Mutating a minibinder against a GNAT family protein

The target, a GNAT family protein or one domain of it: MKIFKEDQPDILTVSKRIRLIKFREIIPEAFAWYQDRETLRLVDGPDRRPYDRETLSRMYRVLGKMGELYYIEYQAADHFYPIGDVTLALHDLPIVIGDPACRGKGIGSQVINALVERATRQGLKHLYVREIYDYNIASQKLFLKYGFRREGKTKLGHAYHLVISS

The starting binder, 73 residues long: VNLRKEDKKFQKYIAKKYGEEIADKFPLQYGKNFRDEIEKNPDPDEEEEKEILRKAMEKTEEQIKKYLEEKRQ

Co-folded model of the target and the binder:
């Protein structure tokens, strides 16, 4: 489903080395990201099993219906590589940096900043994160850095909310 | 279906009926109700998309009414 009057761009530039690519199909790298138990613990909760292909397909169908679903690409040397996914939705902003080598490098922060800028240009006044687990300190720090604030308790953590100044 | 357009209409309806404070408190709950309906039918046709939105809005309004009833007690 569409969230803005303007169509989702095929490519959204984030920075010199980071871009977002409109999701069109499941790539092999995406399946690999959802085999890692620590990744799943951080983004899906404790005790999650590696995704089978139907589970992965269903997740991406849901995310694509909620909003603008992108792959995150990072440039090493001369080529961009897919390293994760992110969804800009009216009531959530799920982000997964699936390549562990790309964590802790400020990539997630740059992606979130770019999507906040897009949402601002499109006239949104609010952005939300449905749940960040209390044990996911890195994600909490990422969203707090860009002005999101805790807004309510969830089962395993808190929701977050950004008020976008005009 | 344009989700932002429908979201604005619902937000305006809630604000008019229940006030701005209530309208500001329930967007996350509406988003959760919407996701729950999508998860039941993740590949809806156009009519099913309208029904998903109707169910999410209906559930959210039920939750608003319950919240207001509990607040008065």
């Amino acid at each position: 489903m569409k969230i803005f009057k303007e169509d989702q761009p095929d490519i959204l530039t984030v920075s010199k080395r980071i871009r977002l690519i409109k999701f069109r199909e499941i790539i092999p790298e995406a399946f690999a990201w959802y085999q890692d138990r620590e990744t799943l613990r951080l983004v899906d909760g404790p005790d999650r099993r590696p995704y089978d292909r139907e589970t992965l397909s269903r997740m991406y169908r849901v995310l694509g219906k909620m909003g603008e679903l992108y792959y995150i690409e990072y440039q090493a040397a001369d080529h961009f590589y897919p390293i994760g996914d992110v969804t800009l939705a009216l009531h959530d902003l799920p982000i997964v940096i699936g390549d562990p080598a790309c964590r802790g490098k400020g990539i997630g922060s740059q992606v979130i900043n770019a999507l906040v800028e897009r949402a601002t240009r499109q006239g949104l006044k609010h952005l939300y994160v449905r749940e960040i687990y209390d044990y996911n300190i890195a994600s909490q720090k990422l969203f707090l850095k860009y002005g999101f604030r805790r807004e309510g308790k969830t089962k395993l953590g808190h929701a977050y909310h950004l008020v976008i100044s005009s | 279906v344009n989700l932002r357009k429908e979201d604005k209409k619902f937000q305006k309806y809630i604000a008019k009926k229940y006030g701005e404070e209530i309208a500001d408190k329930f967007p996350l709950q509406y988003g959760k109700n919407f996701r729950d309906e999508i998860e039941k039918n993740p590949d809806p046709d156009e009519e099913e998309e309208k029904e998903i939105l109707r169910k999410a809005m209906e559930k959210t309004e039920e939750q608003i009414k319950k919240y207001l009833e509990e607040k008065r007690q």

The site combines the target's N-terminal residues (Met1 to Lys5), a helical face running from Arg58 to Met66, the Leu90–His91 loop, the stretch from Gln122 to Leu124, and a strand surface around Tyr128 and Glu151. The binder's helix 1 lies against the N-terminus and the Leu90 and Gly123 loops. Its helix 2 runs from the target's Tyr128 past His91 to the helical face, and its helix 3 reaches the target's Met1.

Every structure and outcome here is computed, and nothing has been measured. Each step makes one mutation in the binder and compares it with the baseline, the best design so far.

1. Gly31 to Gln, in helix 2, underperforms the starting design by a wide margin in silico. The glycine only grazes the target's His91, and with glutamine the binder can no longer be placed reliably. The helix probably passes too close to that loop to admit a long side chain.

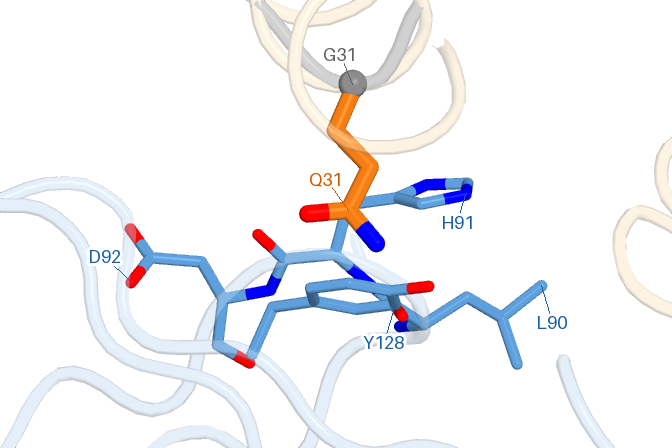
Gly31 to Gln, laid onto the earlier pose, with the old residue in gray, the new one in orange and the target's Leu90, His91, Asp92 and Tyr128 in blue. Each close-up shows one of several predicted models, with close polar atoms joined by dashes; only those that persist from model to model count as bonds in the text.

2. Leu28 to Met, also in helix 2, is disfavored by the calculation. Leucine rests against the target's Tyr128 and Glu151, whereas methionine keeps Tyr128 and meets Arg130 instead. That exchange need not be the cause; a flexible, unbranched chain may simply sit less firmly on the tyrosine.

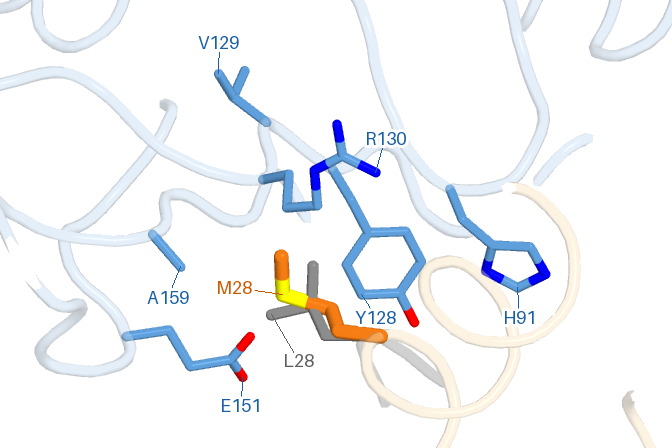
Leu28 to Met near the target's Tyr128, Arg130 and Glu151.

3. Ile38 to Leu, late in helix 2, outperforms the baseline in silico and is carried forward. Both isomers lie against the target's Val62 and Lys65, but now the binder's Leu3 also reaches target Met66, and its Asp43 reaches target Arg61. Moving the branch away from the backbone suits a helix and may let this one settle better against the target.

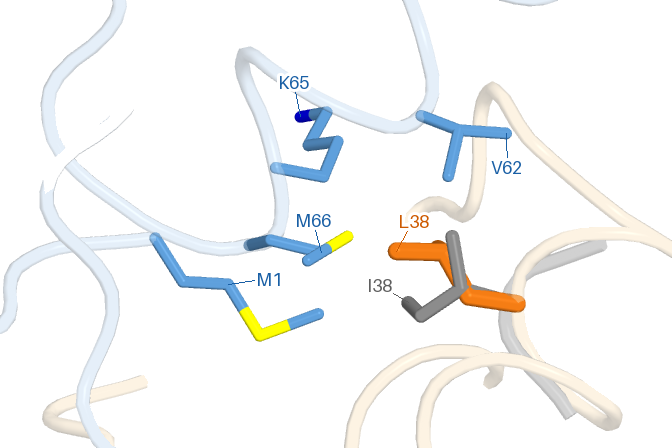
Ile38 to Leu beside the target's Val62, Lys65 and Met66.

4. Phe34 to Met, midway along helix 2, makes no appreciable difference to the calculation and is not kept. The ring lies on the target's Met1 and Met66, while methionine gives up both and only brushes His91. The binder's Leu38 picks up Met1, which may compensate. A backbone hydrogen bond from binder Pro27 to target His91 also disappears.

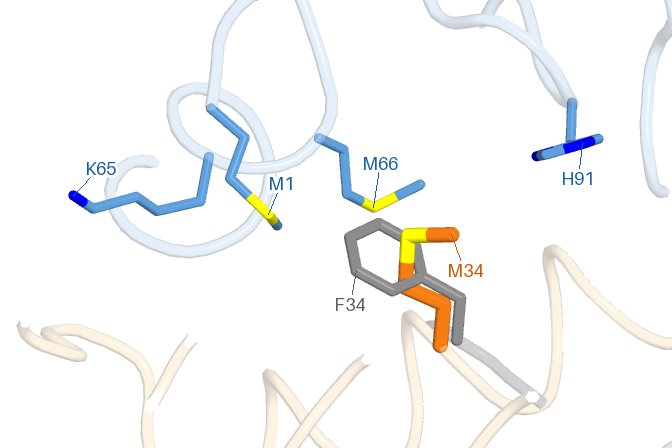
Phe34 to Met among the target's Met1, Met66 and His91.

5. Arg4 to Glu, in helix 1, comes out level in silico, so arginine stays. It hydrogen-bonds to the target backbone at Gln122 and Gly123 and leans on Gly123 and Leu124. Glutamate cannot donate such bonds and retains only Leu124. With the charge reversed at no evident cost, those bonds appear dispensable.

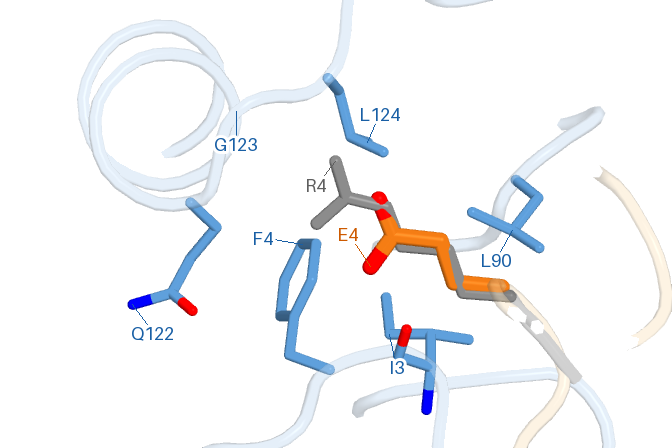
Arg4 to Glu next to the target's Gln122, Gly123 and Leu124.

6. Leu38 to Phe is strongly disfavored by the calculation. Leucine fits against the target's Val62 and Lys65, but the phenylalanine variant has no dependable placement. A spot that takes either aliphatic isomer is probably too tight for a rigid ring.

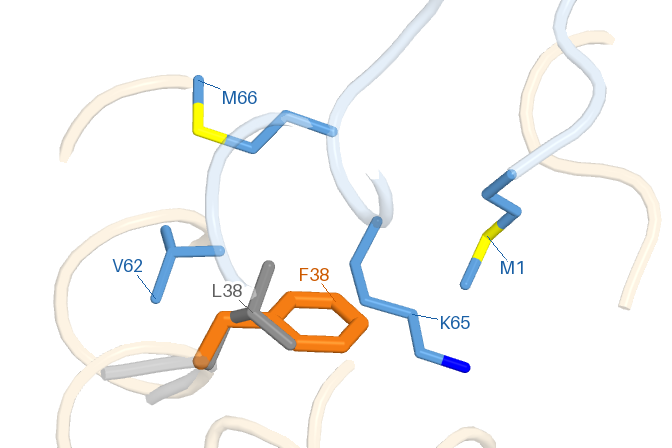
Leu38 to Phe by the target's Val62, Lys65 and Met66.

7. Asp7 to Leu, in helix 1, badly underperforms in silico. Aspartate touches the target's Leu90 and hydrogen-bonds to His91. Leucine touches both without the bond, and the binder's Leu28 loses target Glu151. A purely aliphatic group may be a poor partner for the histidine, though these small changes hardly account for so large a drop.

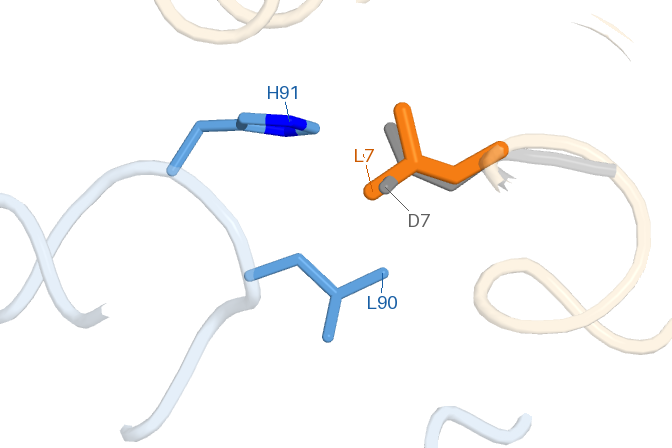
Asp7 to Leu facing the target's Leu90 and His91.

8. Pro44 to Gln, in the loop after helix 2, is disfavored by the calculation. Glutamine preserves proline's contact with the target's Lys65 and even adds a backbone hydrogen bond to it. The contacts therefore offer no explanation, but the loop may benefit from proline's stiffness.

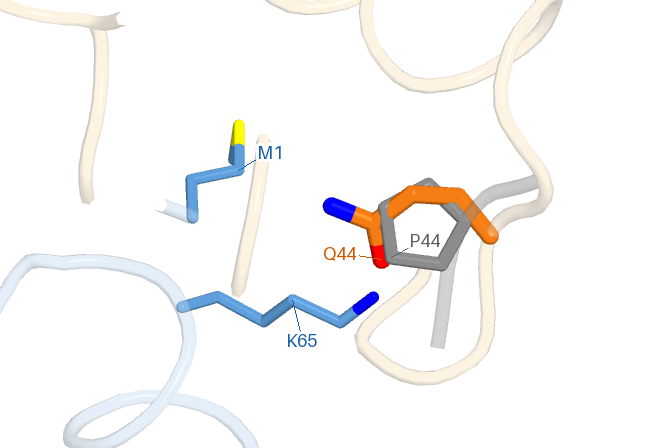
Pro44 to Gln near the target's Met1 and Lys65.

9. Lys32 to Trp, in helix 2, neither gains nor loses in silico and is set aside. Lysine scarcely reaches the target's Arg130, whereas tryptophan lies against it, as the binder's Arg35 now does too. The bond from binder Pro27 to target His91 is lost. Indole is a natural partner for arginine, but the added contact brings no net benefit.

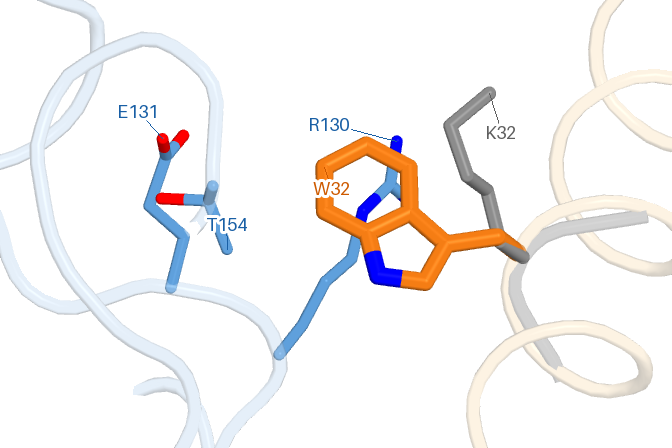
Lys32 to Trp with the target's Arg130, Glu131 and Thr154.

10. Gly31 to Val is heavily disfavored by the calculation. Valine presses on the target's His91, which glycine only skims, and contacts give way elsewhere: binder Leu3 with target Ile3, binder Asp7 with target Leu90, and the bond from binder Pro27 to His91. As with glutamine, the likely trouble is lack of room, with the side chain wedging the partners apart.

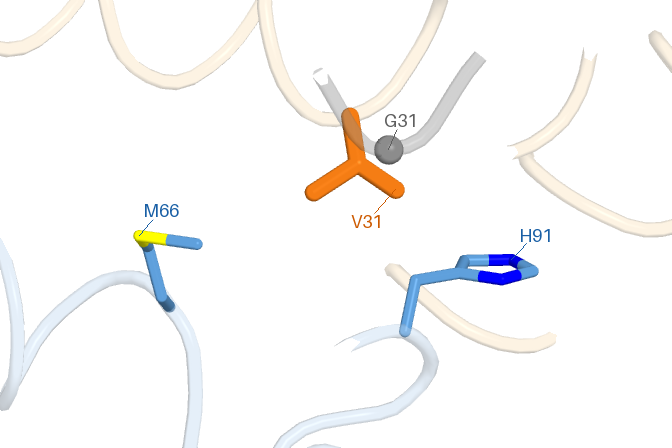
Gly31 to Val beside the target's Met66 and His91.

11. Asp7 to Tyr outperforms the baseline in silico and joins Leu38 in the new one. Tyrosine lies against the target's His91, giving up aspartate's hydrogen bond and its contact with Leu90. The binder's Arg4 takes over Leu90, while its Leu3 gains target Lys2 and its Leu38 gains target Met66. A few contacts go, including binder Val1 with target Met1. Since both leucine and tyrosine drop the hydrogen bond, the difference plausibly lies in how well an aromatic ring suits the histidine.

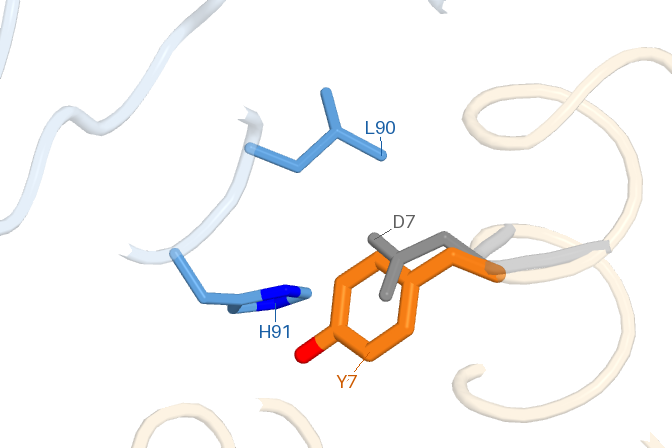
Asp7 to Tyr facing the target's Leu90 and His91.

12. Glu49 to Ala, in helix 3, leaves the calculated outcome essentially unchanged and is not adopted. Both residues touch the target's Met1, suggesting that the contact needs only the base of the side chain and not the carboxylate.

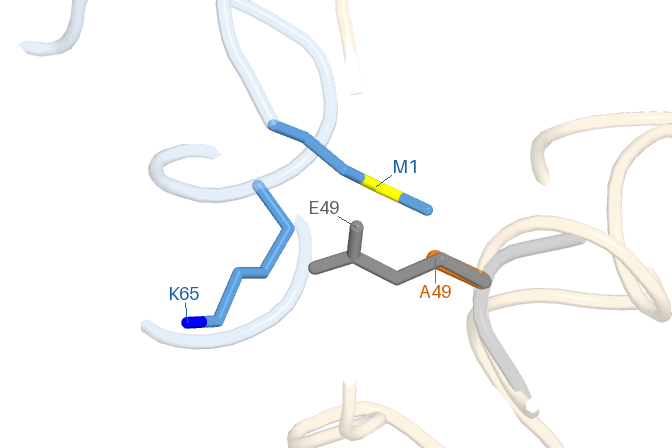
Glu49 to Ala near the target's Met1 and Lys65.

13. Leu3 to Phe, in helix 1, underperforms severely in silico. Leucine nestles among the target's Met1, Lys2, Ile3 and Met66, and its backbone hydrogen-bonds to that of Lys2. With phenylalanine, no trustworthy complex emerges. The ring probably overfills this niche and disrupts the backbone pairing.

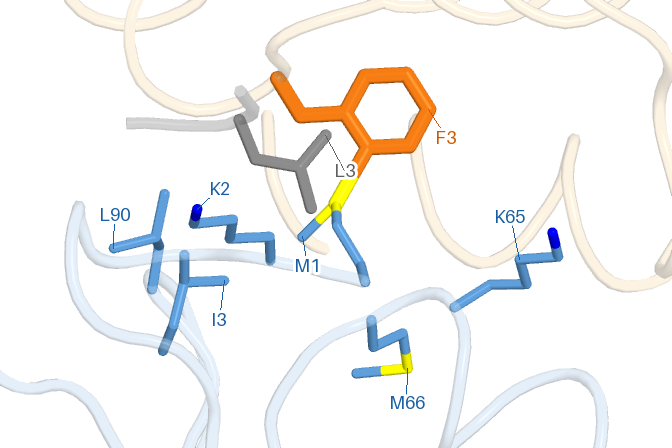
Leu3 to Phe among the target's Met1, Lys2, Ile3 and Met66.

14. The calculation strongly disfavors Pro27 to Ala, in helix 2. Proline rests on the target's Tyr128, while alanine leaves it and makes a backbone hydrogen bond to His91. The binder's Leu3, Arg4 and Leu38 also lose the contacts they gained in step 11. Proline rings sit well on aromatic faces, and this pairing may position the whole binder.

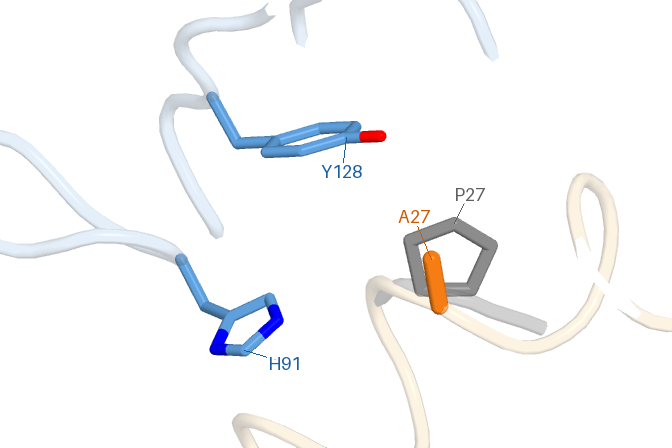
Pro27 to Ala by the target's His91 and Tyr128.

15. Ile52 to Leu, in helix 3, falls far below the baseline in silico. Isoleucine makes only glancing contact with the target's Met1, and leucine has no lasting contact at all. Farther off, the binder gains some contacts, but its Val1 and Leu3 lose interactions with target Lys2, and its Arg4 with target Gly123. The effect is probably indirect, perhaps through altered packing of the binder's own helices.

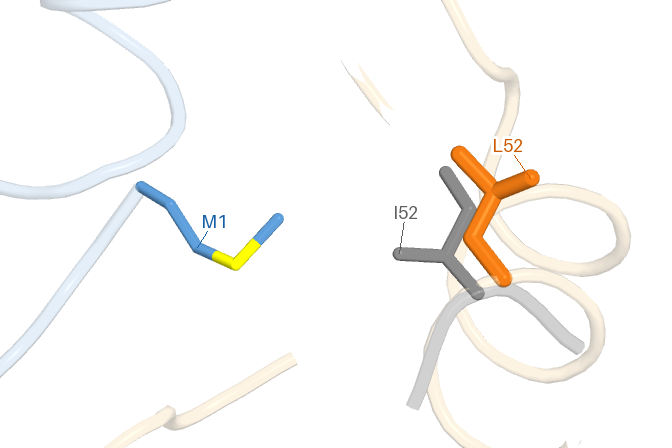
Ile52 to Leu near the target's Met1.

16. Leu28 to Ile is neither favored nor disfavored by the calculation, and leucine remains. Isoleucine keeps the target's Tyr128 and trades Glu151 for Arg130, which the binder's Lys32 now contacts as well. Methionine made the same trade and underperformed, so a compact, branched shape seems to matter more than the Glu151 contact.

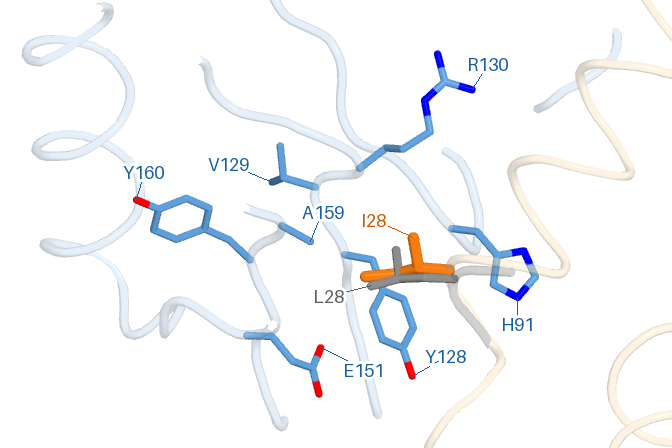
Leu28 to Ile near the target's Tyr128, Arg130 and Glu151.

17. Lys40 to Arg, near the end of helix 2, ties with the baseline in silico and is not retained. Either residue stays at the fringe of the target's Arg58, so neither the charge nor the contact really changes.

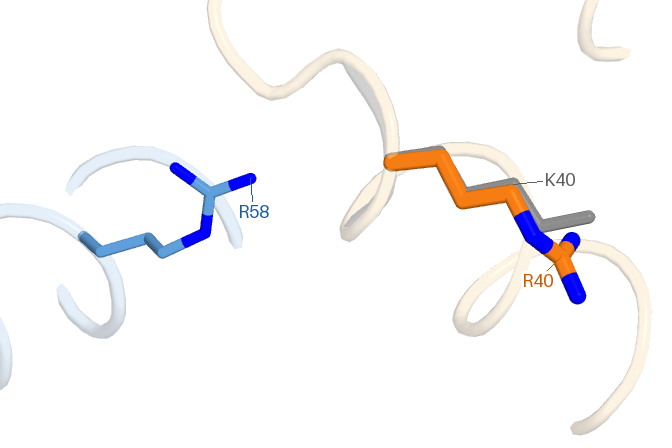
Lys40 to Arg near the target's Arg58.

18. Asn2 to Glu, just before helix 1, performs about as the baseline does in silico and is left out. Asparagine lightly skirts the target from Lys2 to Lys5, while glutamate settles against Phe4 and Lys5. The binder's Arg4 shifts from target Gly123 to Phe4 and a backbone hydrogen bond with Ile3. The gains and losses apparently cancel.

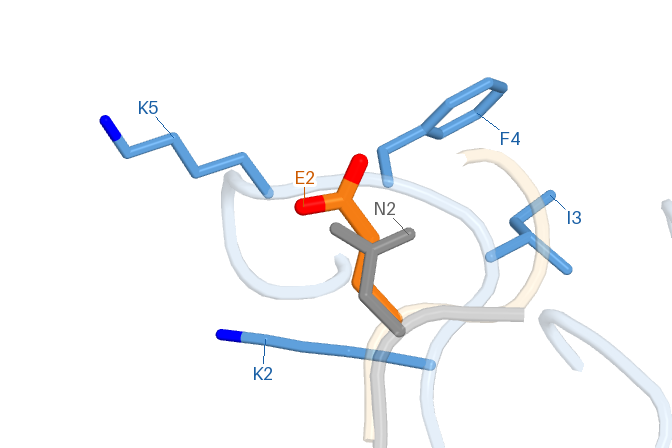
Asn2 to Glu alongside the target's Lys2, Ile3, Phe4 and Lys5.

The best design carries Ile38 to Leu and Asp7 to Tyr. It far outperforms the start in silico, and its interface is predicted with confidence.

Its sequence: VNLRKEYKKFQKYIAKKYGEEIADKFPLQYGKNFRDELEKNPDPDEEEEKEILRKAMEKTEEQIKKYLEEKRQ

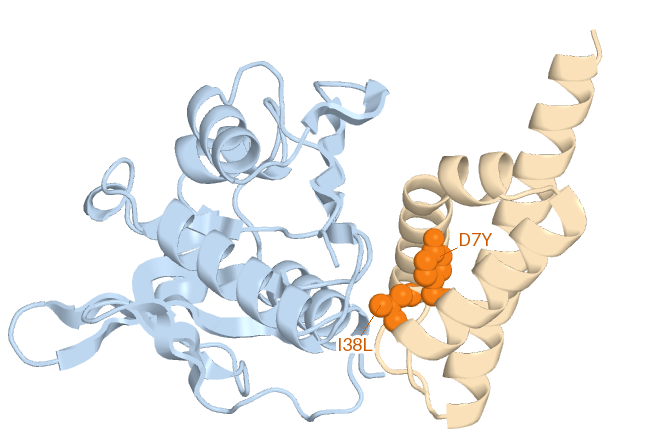
The final complex, with the target in pale blue, the binder in pale orange and the side chains that differ from the start as orange spheres.

Against this target, the predictions favor closely fitted side chains at a few binder positions. Leu3 fills the niche by the target's Met1, Ile3 and Met66, and Leu38 covers the target's Val62, Lys65 and Met66. Tyrosine at binder position 7 and glycine at 31 suit the target's His91. Over the target's Tyr128, the calculation prefers proline at 27 and a branched aliphatic residue at 28. Pro44 and Ile52 are also worth keeping, probably for the binder's own shape.

The predictions argue against phenylalanine at 3 or 38, added bulk at 31, leucine at 7 or 52, and methionine at 28. Binder positions 2, 4, 32, 34, 40 and 49 each tolerate the one substitution tried. The final model also has a salt bridge from binder Asp43 to target Arg61, but no step tests it directly. An extra contact or hydrogen bond is no guarantee of a better predicted outcome here, and shape appears to count for more.